# Reading a nanobody interface on a DUF5615 protein

The nanobody covers a largely helical surface of a DUF5615 domain-containing protein from Cytophagales, along with neighboring loops and the C-terminal tail. This surface mixes aliphatic side chains with charged and polar ones. Every structure and outcome here comes from computational prediction, and no binding has been measured.

Target sequence: MKFIVDECTGPRVADWLIEKGFDVFSVFRQGRGMKDIQILQKATEEQRIIITNDRDFGELIFKTGLPHKGVIFMRLKDETSGNKVEILSRFFETNIDLINNVNFIVVTEESIRVRMIRKV

Starting nanobody: EVQLLESGGGEVQPGGSLRLSCAASGFTFSSYMMSWYRQAPGKQREWVSTINDDGITLYAESVKGRFTISRDNAKNTLYLQMSSLRAEDTAVYYCAKIQLVGSSGRRLFISWGQGTLVTVKP

Residues are numbered sequentially along each chain, without an antibody numbering scheme. Each variant is built on and compared with the parent, meaning the best design up to that point.

## 1. Positions 52 and 54

Changing asparagine 52 to aspartate and aspartate 54 to serine in CDR2 is predicted to be helpful. Position 52 rests against target Ile37 both before and after. Ser54 hydrogen-bonds to target Lys35 in place of the old salt bridge, and binder Asp53 now pairs with that lysine.

Elsewhere, binder Leu58 loses contact with target Ile37, binder Trp112 leaves target Val120, and binder Arg107 approaches the like-charged target Lys63. The new arrangement around Lys35 may outweigh these apparent costs, though neither substitution can be credited alone. This variant becomes the parent.

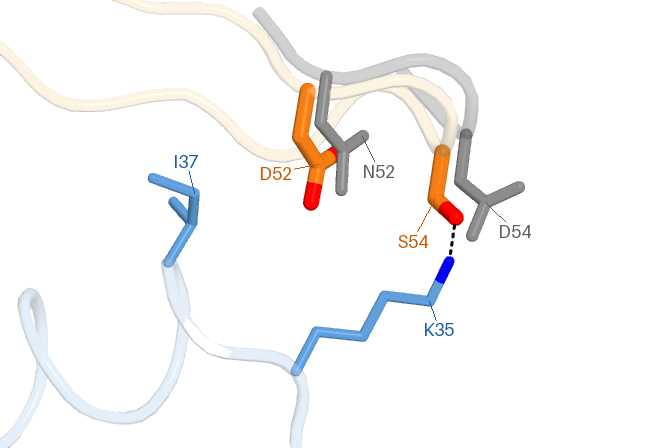
Asparagine 52 to aspartate and aspartate 54 to serine, with old side chains in gray, new ones in orange, and target Lys35 and Ile37 in blue. Each close-up shows one of several predicted models, with close polar atoms joined by dashes; the text counts only contacts that most of the models share.

## 2. Position 104

Serine 104 to asparagine in CDR3 is predicted to be neutral. Neither side chain keeps a lasting contact with the target, which may explain why a similar polar residue is tolerated. Binder Trp112 regains its contact with target Val120 without evident benefit, and the parent stays.

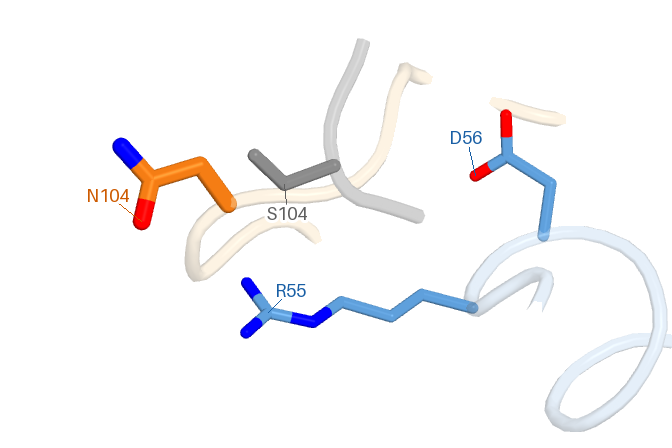
Serine 104 to asparagine, shown with target Arg55 and Asp56.

## 3. Position 99

Glutamine 99 to asparagine in CDR3 is computed to be favorable. Neither residue consistently touches the target, so the contacts do not explain the gain. The shorter amide might suit the loop's own conformation. Asn99 is carried forward.

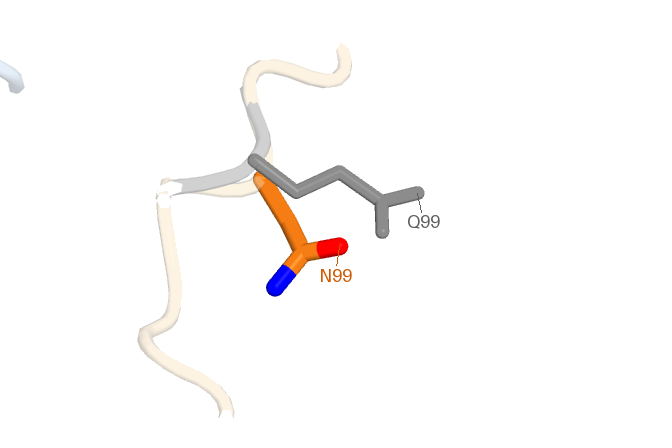
Glutamine 99 to asparagine, with no target residue near enough to draw.

## 4. Positions 33 and 108

Together, methionine 33 to tyrosine in CDR1 and leucine 108 to tryptophan in CDR3 are predicted to diminish binding. Tyr33 lies against target Ile37 and Leu60, as methionine does. Leu108 contacts target Glu59, Leu60 and Lys63, whereas Trp108 keeps only Lys63. The bulky indole may fit this helix poorly, but Tyr33 could share the blame. Both substitutions are dropped.

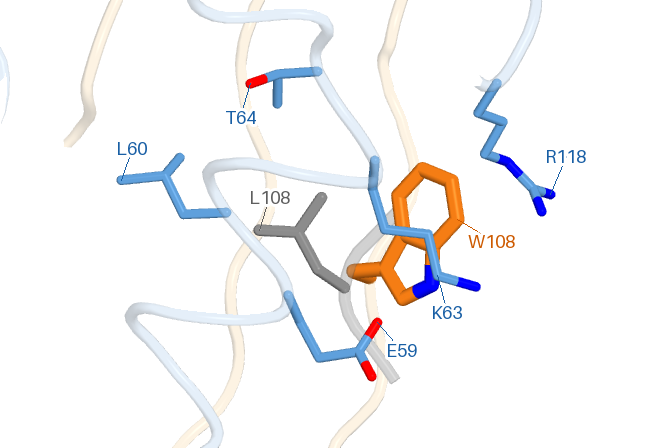
Leucine 108 to tryptophan, beside target Glu59, Leu60, Lys63, Thr64 and Arg118.

## 5. Positions 33 and 52

Methionine 33 to leucine with aspartate 52 to glutamine is predicted to be strongly deleterious. In the parent, both positions meet target Ile37, and Met33 also reaches target Leu60. The variant cannot be placed reliably on the target, so its contacts are unknown. A branched leucine and a longer glutamine might crowd Ile37. The parent is retained.

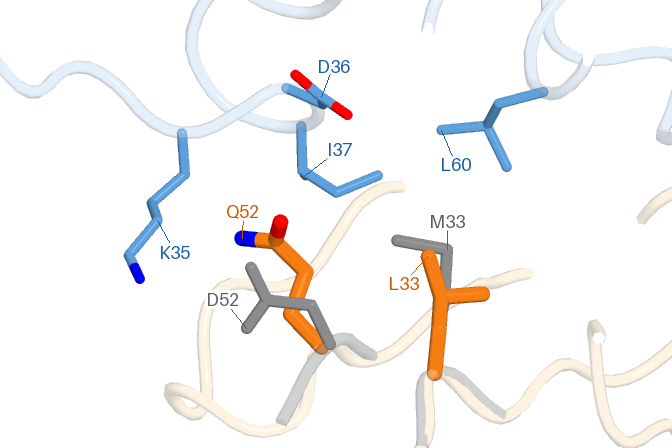
Methionine 33 to leucine and aspartate 52 to glutamine, overlaid on the parent's pose near target Lys35, Asp36, Ile37 and Leu60.

## 6. Positions 56 and 108

Combining isoleucine 56 to phenylalanine in CDR2 with leucine 108 to tyrosine is computed to be highly unfavorable. The parent's Ile56 nestles against target Lys35, Ile37 and Gln38, while Leu108 covers the helix around target Leu60. No trustworthy binding orientation emerges for the variant. Rigid aromatic rings may be too large for one or both sites, and neither is kept.

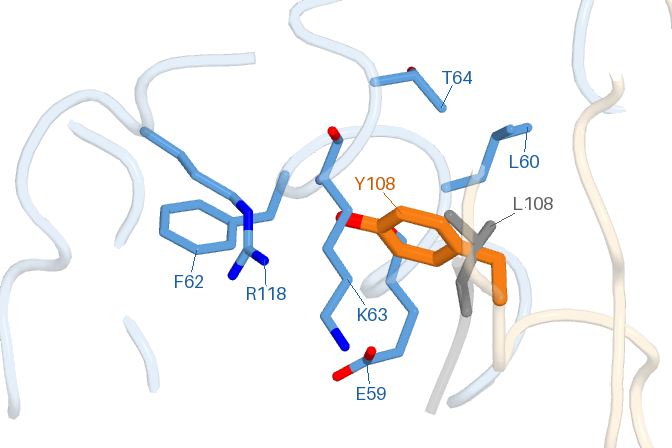
Leucine 108 to tyrosine, overlaid on the parent's pose among target residues including Glu59, Leu60, Lys63 and Thr64.

## 7. Position 108

On its own, leucine 108 to tyrosine is predicted to be harmful. Tyrosine keeps the contacts with target Glu59, Leu60 and Lys63 and also reaches target Asp56, so fit seems to matter more here than reach. The penalty is smaller than in variant 6, suggesting that Phe56 adds to the damage there. Leu108 stays.

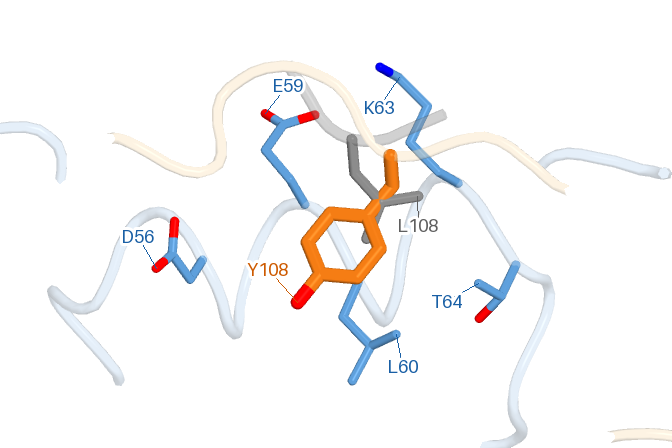
Leucine 108 to tyrosine, with target Asp56, Glu59, Leu60, Lys63 and Thr64.

## 8. Positions 102 and 109

In CDR3, glycine 102 to aspartate plus phenylalanine 109 to serine is predicted to diminish binding sharply. The parent's Gly102 only grazes target Asp56, and Phe109 has no persistent partner on the target. The variant's placement is too uncertain to read contacts from. Repulsion between the new carboxylate and target Asp56 is a plausible cause, although Ser109 may contribute. The parent is unchanged.

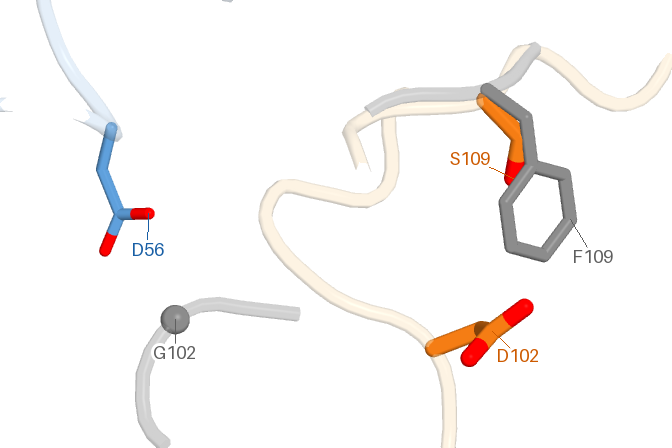
Glycine 102 to aspartate and phenylalanine 109 to serine, overlaid on the parent's pose with target Asp56.

## 9. Positions 98 and 108

The CDR3 pair of isoleucine 98 to serine and leucine 108 to aspartate is predicted to be very harmful. In the parent, Ile98 leans on target Thr64, and Leu108 on target Glu59, Leu60 and Lys63. The variant has no dependable modelled complex. Both substitutions remove hydrophobic surface, and Asp108 may also repel Glu59, but their effects cannot be separated. Neither is carried forward.

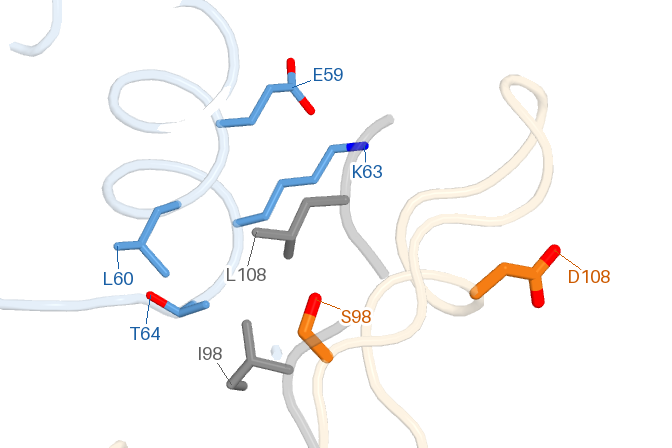
Isoleucine 98 to serine and leucine 108 to aspartate, overlaid on the parent's pose beside target Glu59, Leu60, Lys63 and Thr64.

## 10. Positions 102 and 109

Glycine 102 to arginine with phenylalanine 109 to threonine is predicted to boost binding greatly. Where glycine only brushes target Asp56, Arg102 lies against it and forms salt bridges with target Asp36, Asp54 and Asp56. Backbone hydrogen bonds also appear from binder Ser103 to target Asp56 and from binder Gly105 to target Arg55.

Arginine's long arm and broad, positive guanidinium group suit a cluster of carboxylates. Position 109 has no stable target contact either way, so Arg102 is the likelier source of the gain, although this variant does not isolate it. Both substitutions enter the new parent.

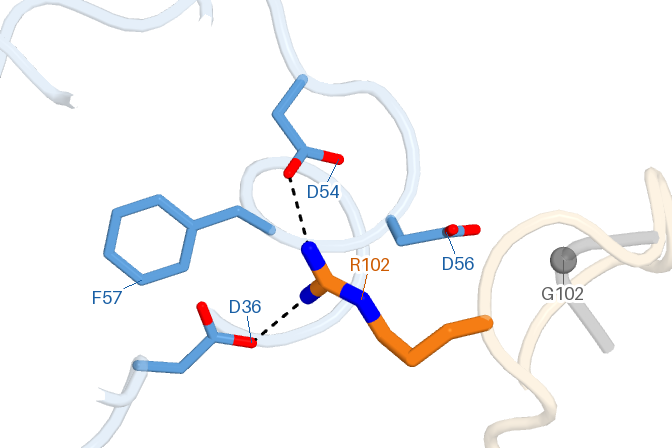
Glycine 102 to arginine, with the old binder overlaid on the new pose near target Asp36, Asp54, Asp56 and Phe57.

## 11. Positions 102 and 103

Arginine 102 to glutamine with serine 103 to threonine is computed to be unfavorable. Neither new residue holds on to the target, so the salt bridges to its aspartates vanish, as does the backbone hydrogen bond to target Asp56. This fits a preference for positive charge at 102, though a branched threonine could also disturb the loop. The parent stands.

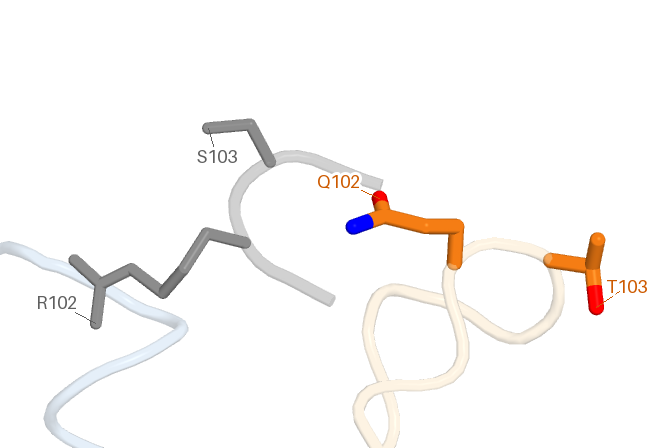
Arginine 102 to glutamine and serine 103 to threonine, with the old binder overlaid on the new pose and no target residue close enough to show.

## 12. Position 110

Isoleucine 110 to leucine in CDR3 is predicted to be deleterious. Ile110 sits against target Thr64, whereas leucine only skims target Lys63 and Thr64. The two side chains match in size, so the location of the branch probably determines how well they meet this helix. Ile110 is retained.

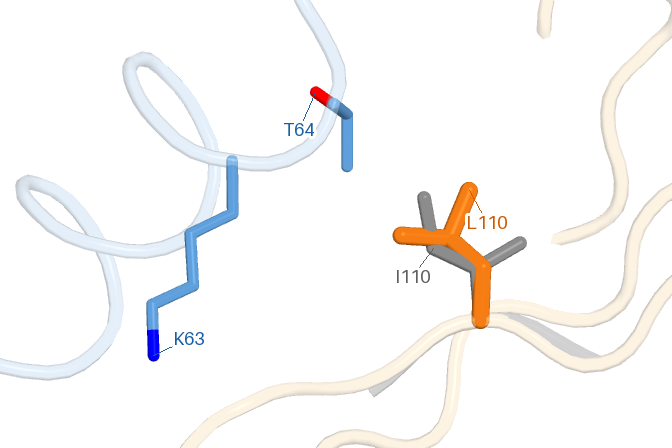
Isoleucine 110 to leucine, next to target Lys63 and Thr64.

## 13. Position 53

Changing aspartate 53 to tyrosine in CDR2 is predicted to diminish binding. The salt bridge with target Lys35 gives way to a glancing contact, and binder Ser54 loses its hydrogen bond to that lysine. Binder Arg102 also loses its bridges to target Asp36 and Asp54. The penalty may come from the large ring unsettling this wider network. The substitution is dropped.

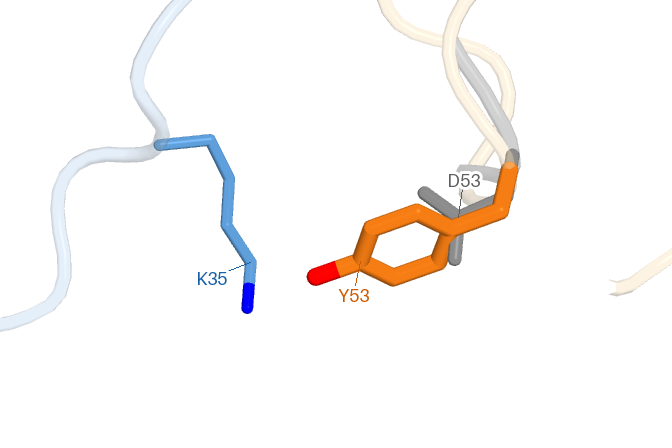
Aspartate 53 to tyrosine, beside target Lys35.

## 14. Positions 102 and 105

Arginine 102 to tyrosine together with glycine 105 to glutamine is computed to be strongly unfavorable. Tyr102 makes only faint contact with target Asp56 and cannot replace the salt bridges. Gln105 stays marginally in touch with target Arg55 but lacks the backbone hydrogen bond. Lost charge and reduced backbone freedom may both contribute, and the parent remains.

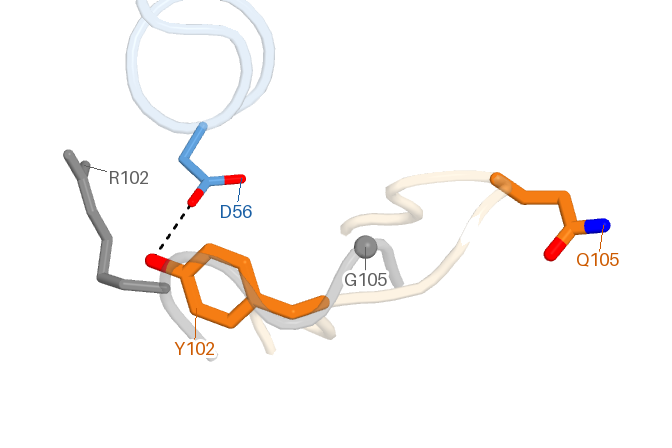
Arginine 102 to tyrosine and glycine 105 to glutamine, with the old binder overlaid on the new pose near target Asp56.

## 15. Position 53

Aspartate 53 to asparagine is predicted to be harmless, leaving the design about level with the parent. Both the salt bridge to target Lys35 and binder Ser54's hydrogen bond to it disappear, so these contacts look dispensable here. That points to tyrosine's bulk, or the accompanying disruption of binder Arg102, as the likelier problem in variant 13. With nothing gained, Asp53 stays.

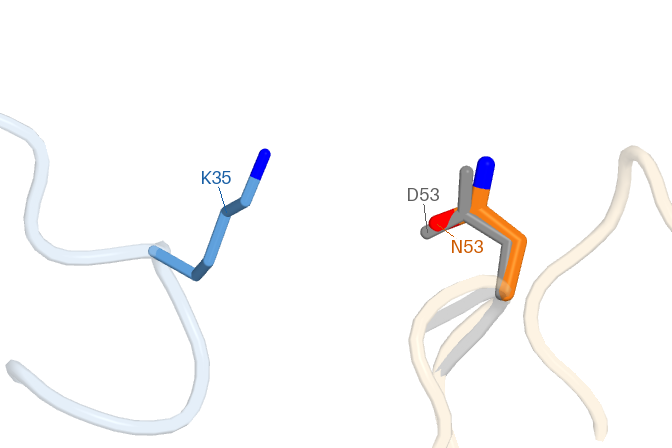
Aspartate 53 to asparagine, beside target Lys35.

## 16. Position 107

Arginine 107 to histidine in CDR3 is predicted to be harmful. Arg107 has only light contact with target Arg55, Glu59 and Lys63, and histidine just brushes Glu59. Binder Gly105 also loses its backbone hydrogen bond to target Arg55, suggesting that Arg107 helps position the loop. The parent is kept.

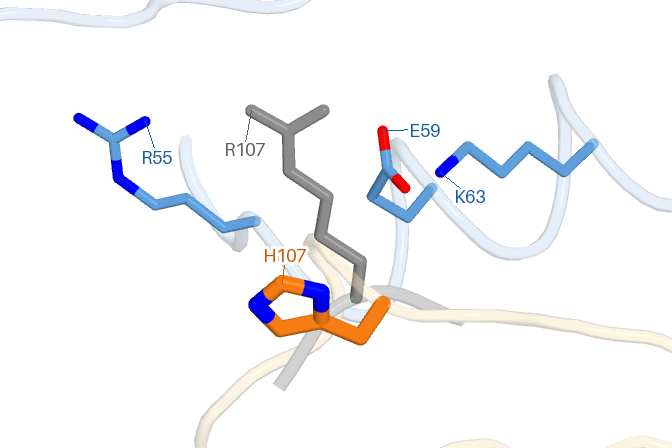
Arginine 107 to histidine, with target Arg55, Glu59 and Lys63.

## 17. Position 105

Glycine 105 to alanine is computed to be unfavorable. The backbone hydrogen bond to target Arg55 is lost, and binder Arg102 gives up its bridges to target Asp36 and Asp54 and its packing against target Asp56. Glycine allows backbone angles that alanine disfavors, so even a methyl group may reshape the loop. Gly105 stays.

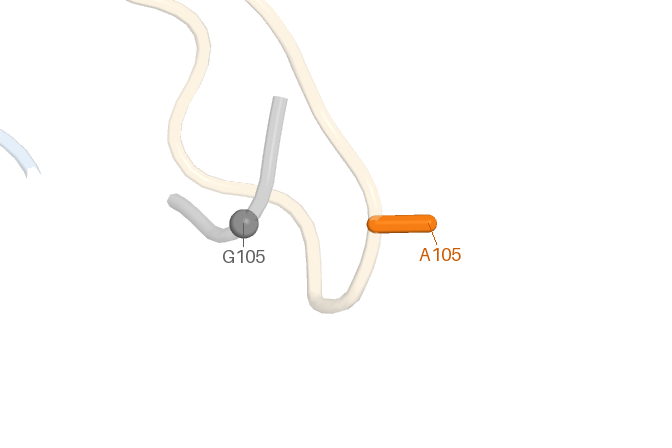
Glycine 105 to alanine, with the old binder overlaid on the new pose and no target residue within drawing range.

## The resulting design

The best design overall is variant 10: EVQLLESGGGEVQPGGSLRLSCAASGFTFSSYMMSWYRQAPGKQREWVSTIDDSGITLYAESVKGRFTISRDNAKNTLYLQMSSLRAEDTAVYYCAKINLVRSSGRRLTISWGQGTLVTVKP

It carries asparagine 52 to aspartate, aspartate 54 to serine, glutamine 99 to asparagine, glycine 102 to arginine and phenylalanine 109 to threonine. It is predicted to be far better than the start, and its interface is modelled with confidence.

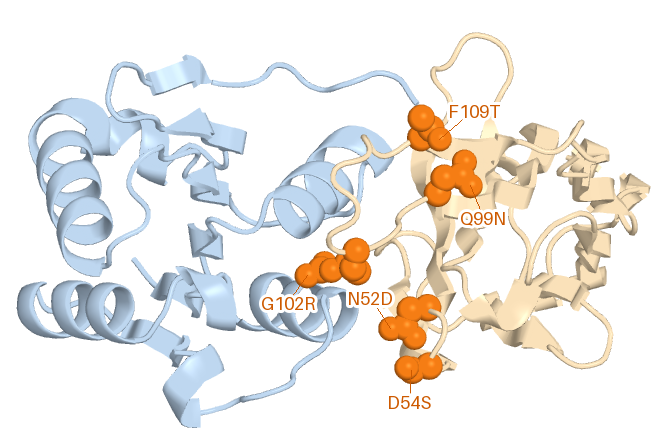
The whole final complex, with the target in pale blue, the binder in pale orange and side chains that differ from the start as orange spheres.

## What this target wants from a binder

The predictions favor arginine at binder position 102, facing target Asp36, Asp54 and Asp56. Variants with aspartate, glutamine or tyrosine there all fare worse than their parents, though each carries a second substitution. The surrounding loop appears to matter too: Ser103 and Gly105 supply backbone hydrogen bonds, and Asn99 and Arg107 are preferred despite little or no direct contact.

Against the target's helices, the predictions favor nonaromatic hydrophobic side chains: binder Met33 and Ile56 around target Ile37, binder Leu108 on target Leu60 and Lys63, and binder Ile98 and Ile110 on target Thr64. Near target Lys35, small polar CDR2 residues are favored, and the charge at position 53 seems optional. Binder framework residues Tyr37, Gln44, Arg45, Trp47 and Trp112 cover target Thr64, Leu66, Pro67 and the tail, but no variant tests them.

The predictions argue against aromatic rings at binder positions 53, 108 and probably 56, and against even the modest change to alanine at 105 or leucine at 110. On the weaker evidence of paired substitutions, they also disfavor stripping hydrophobic surface from positions 98 and 108, or placing acidic side chains at 102 or 108, next to the target's own carboxylates.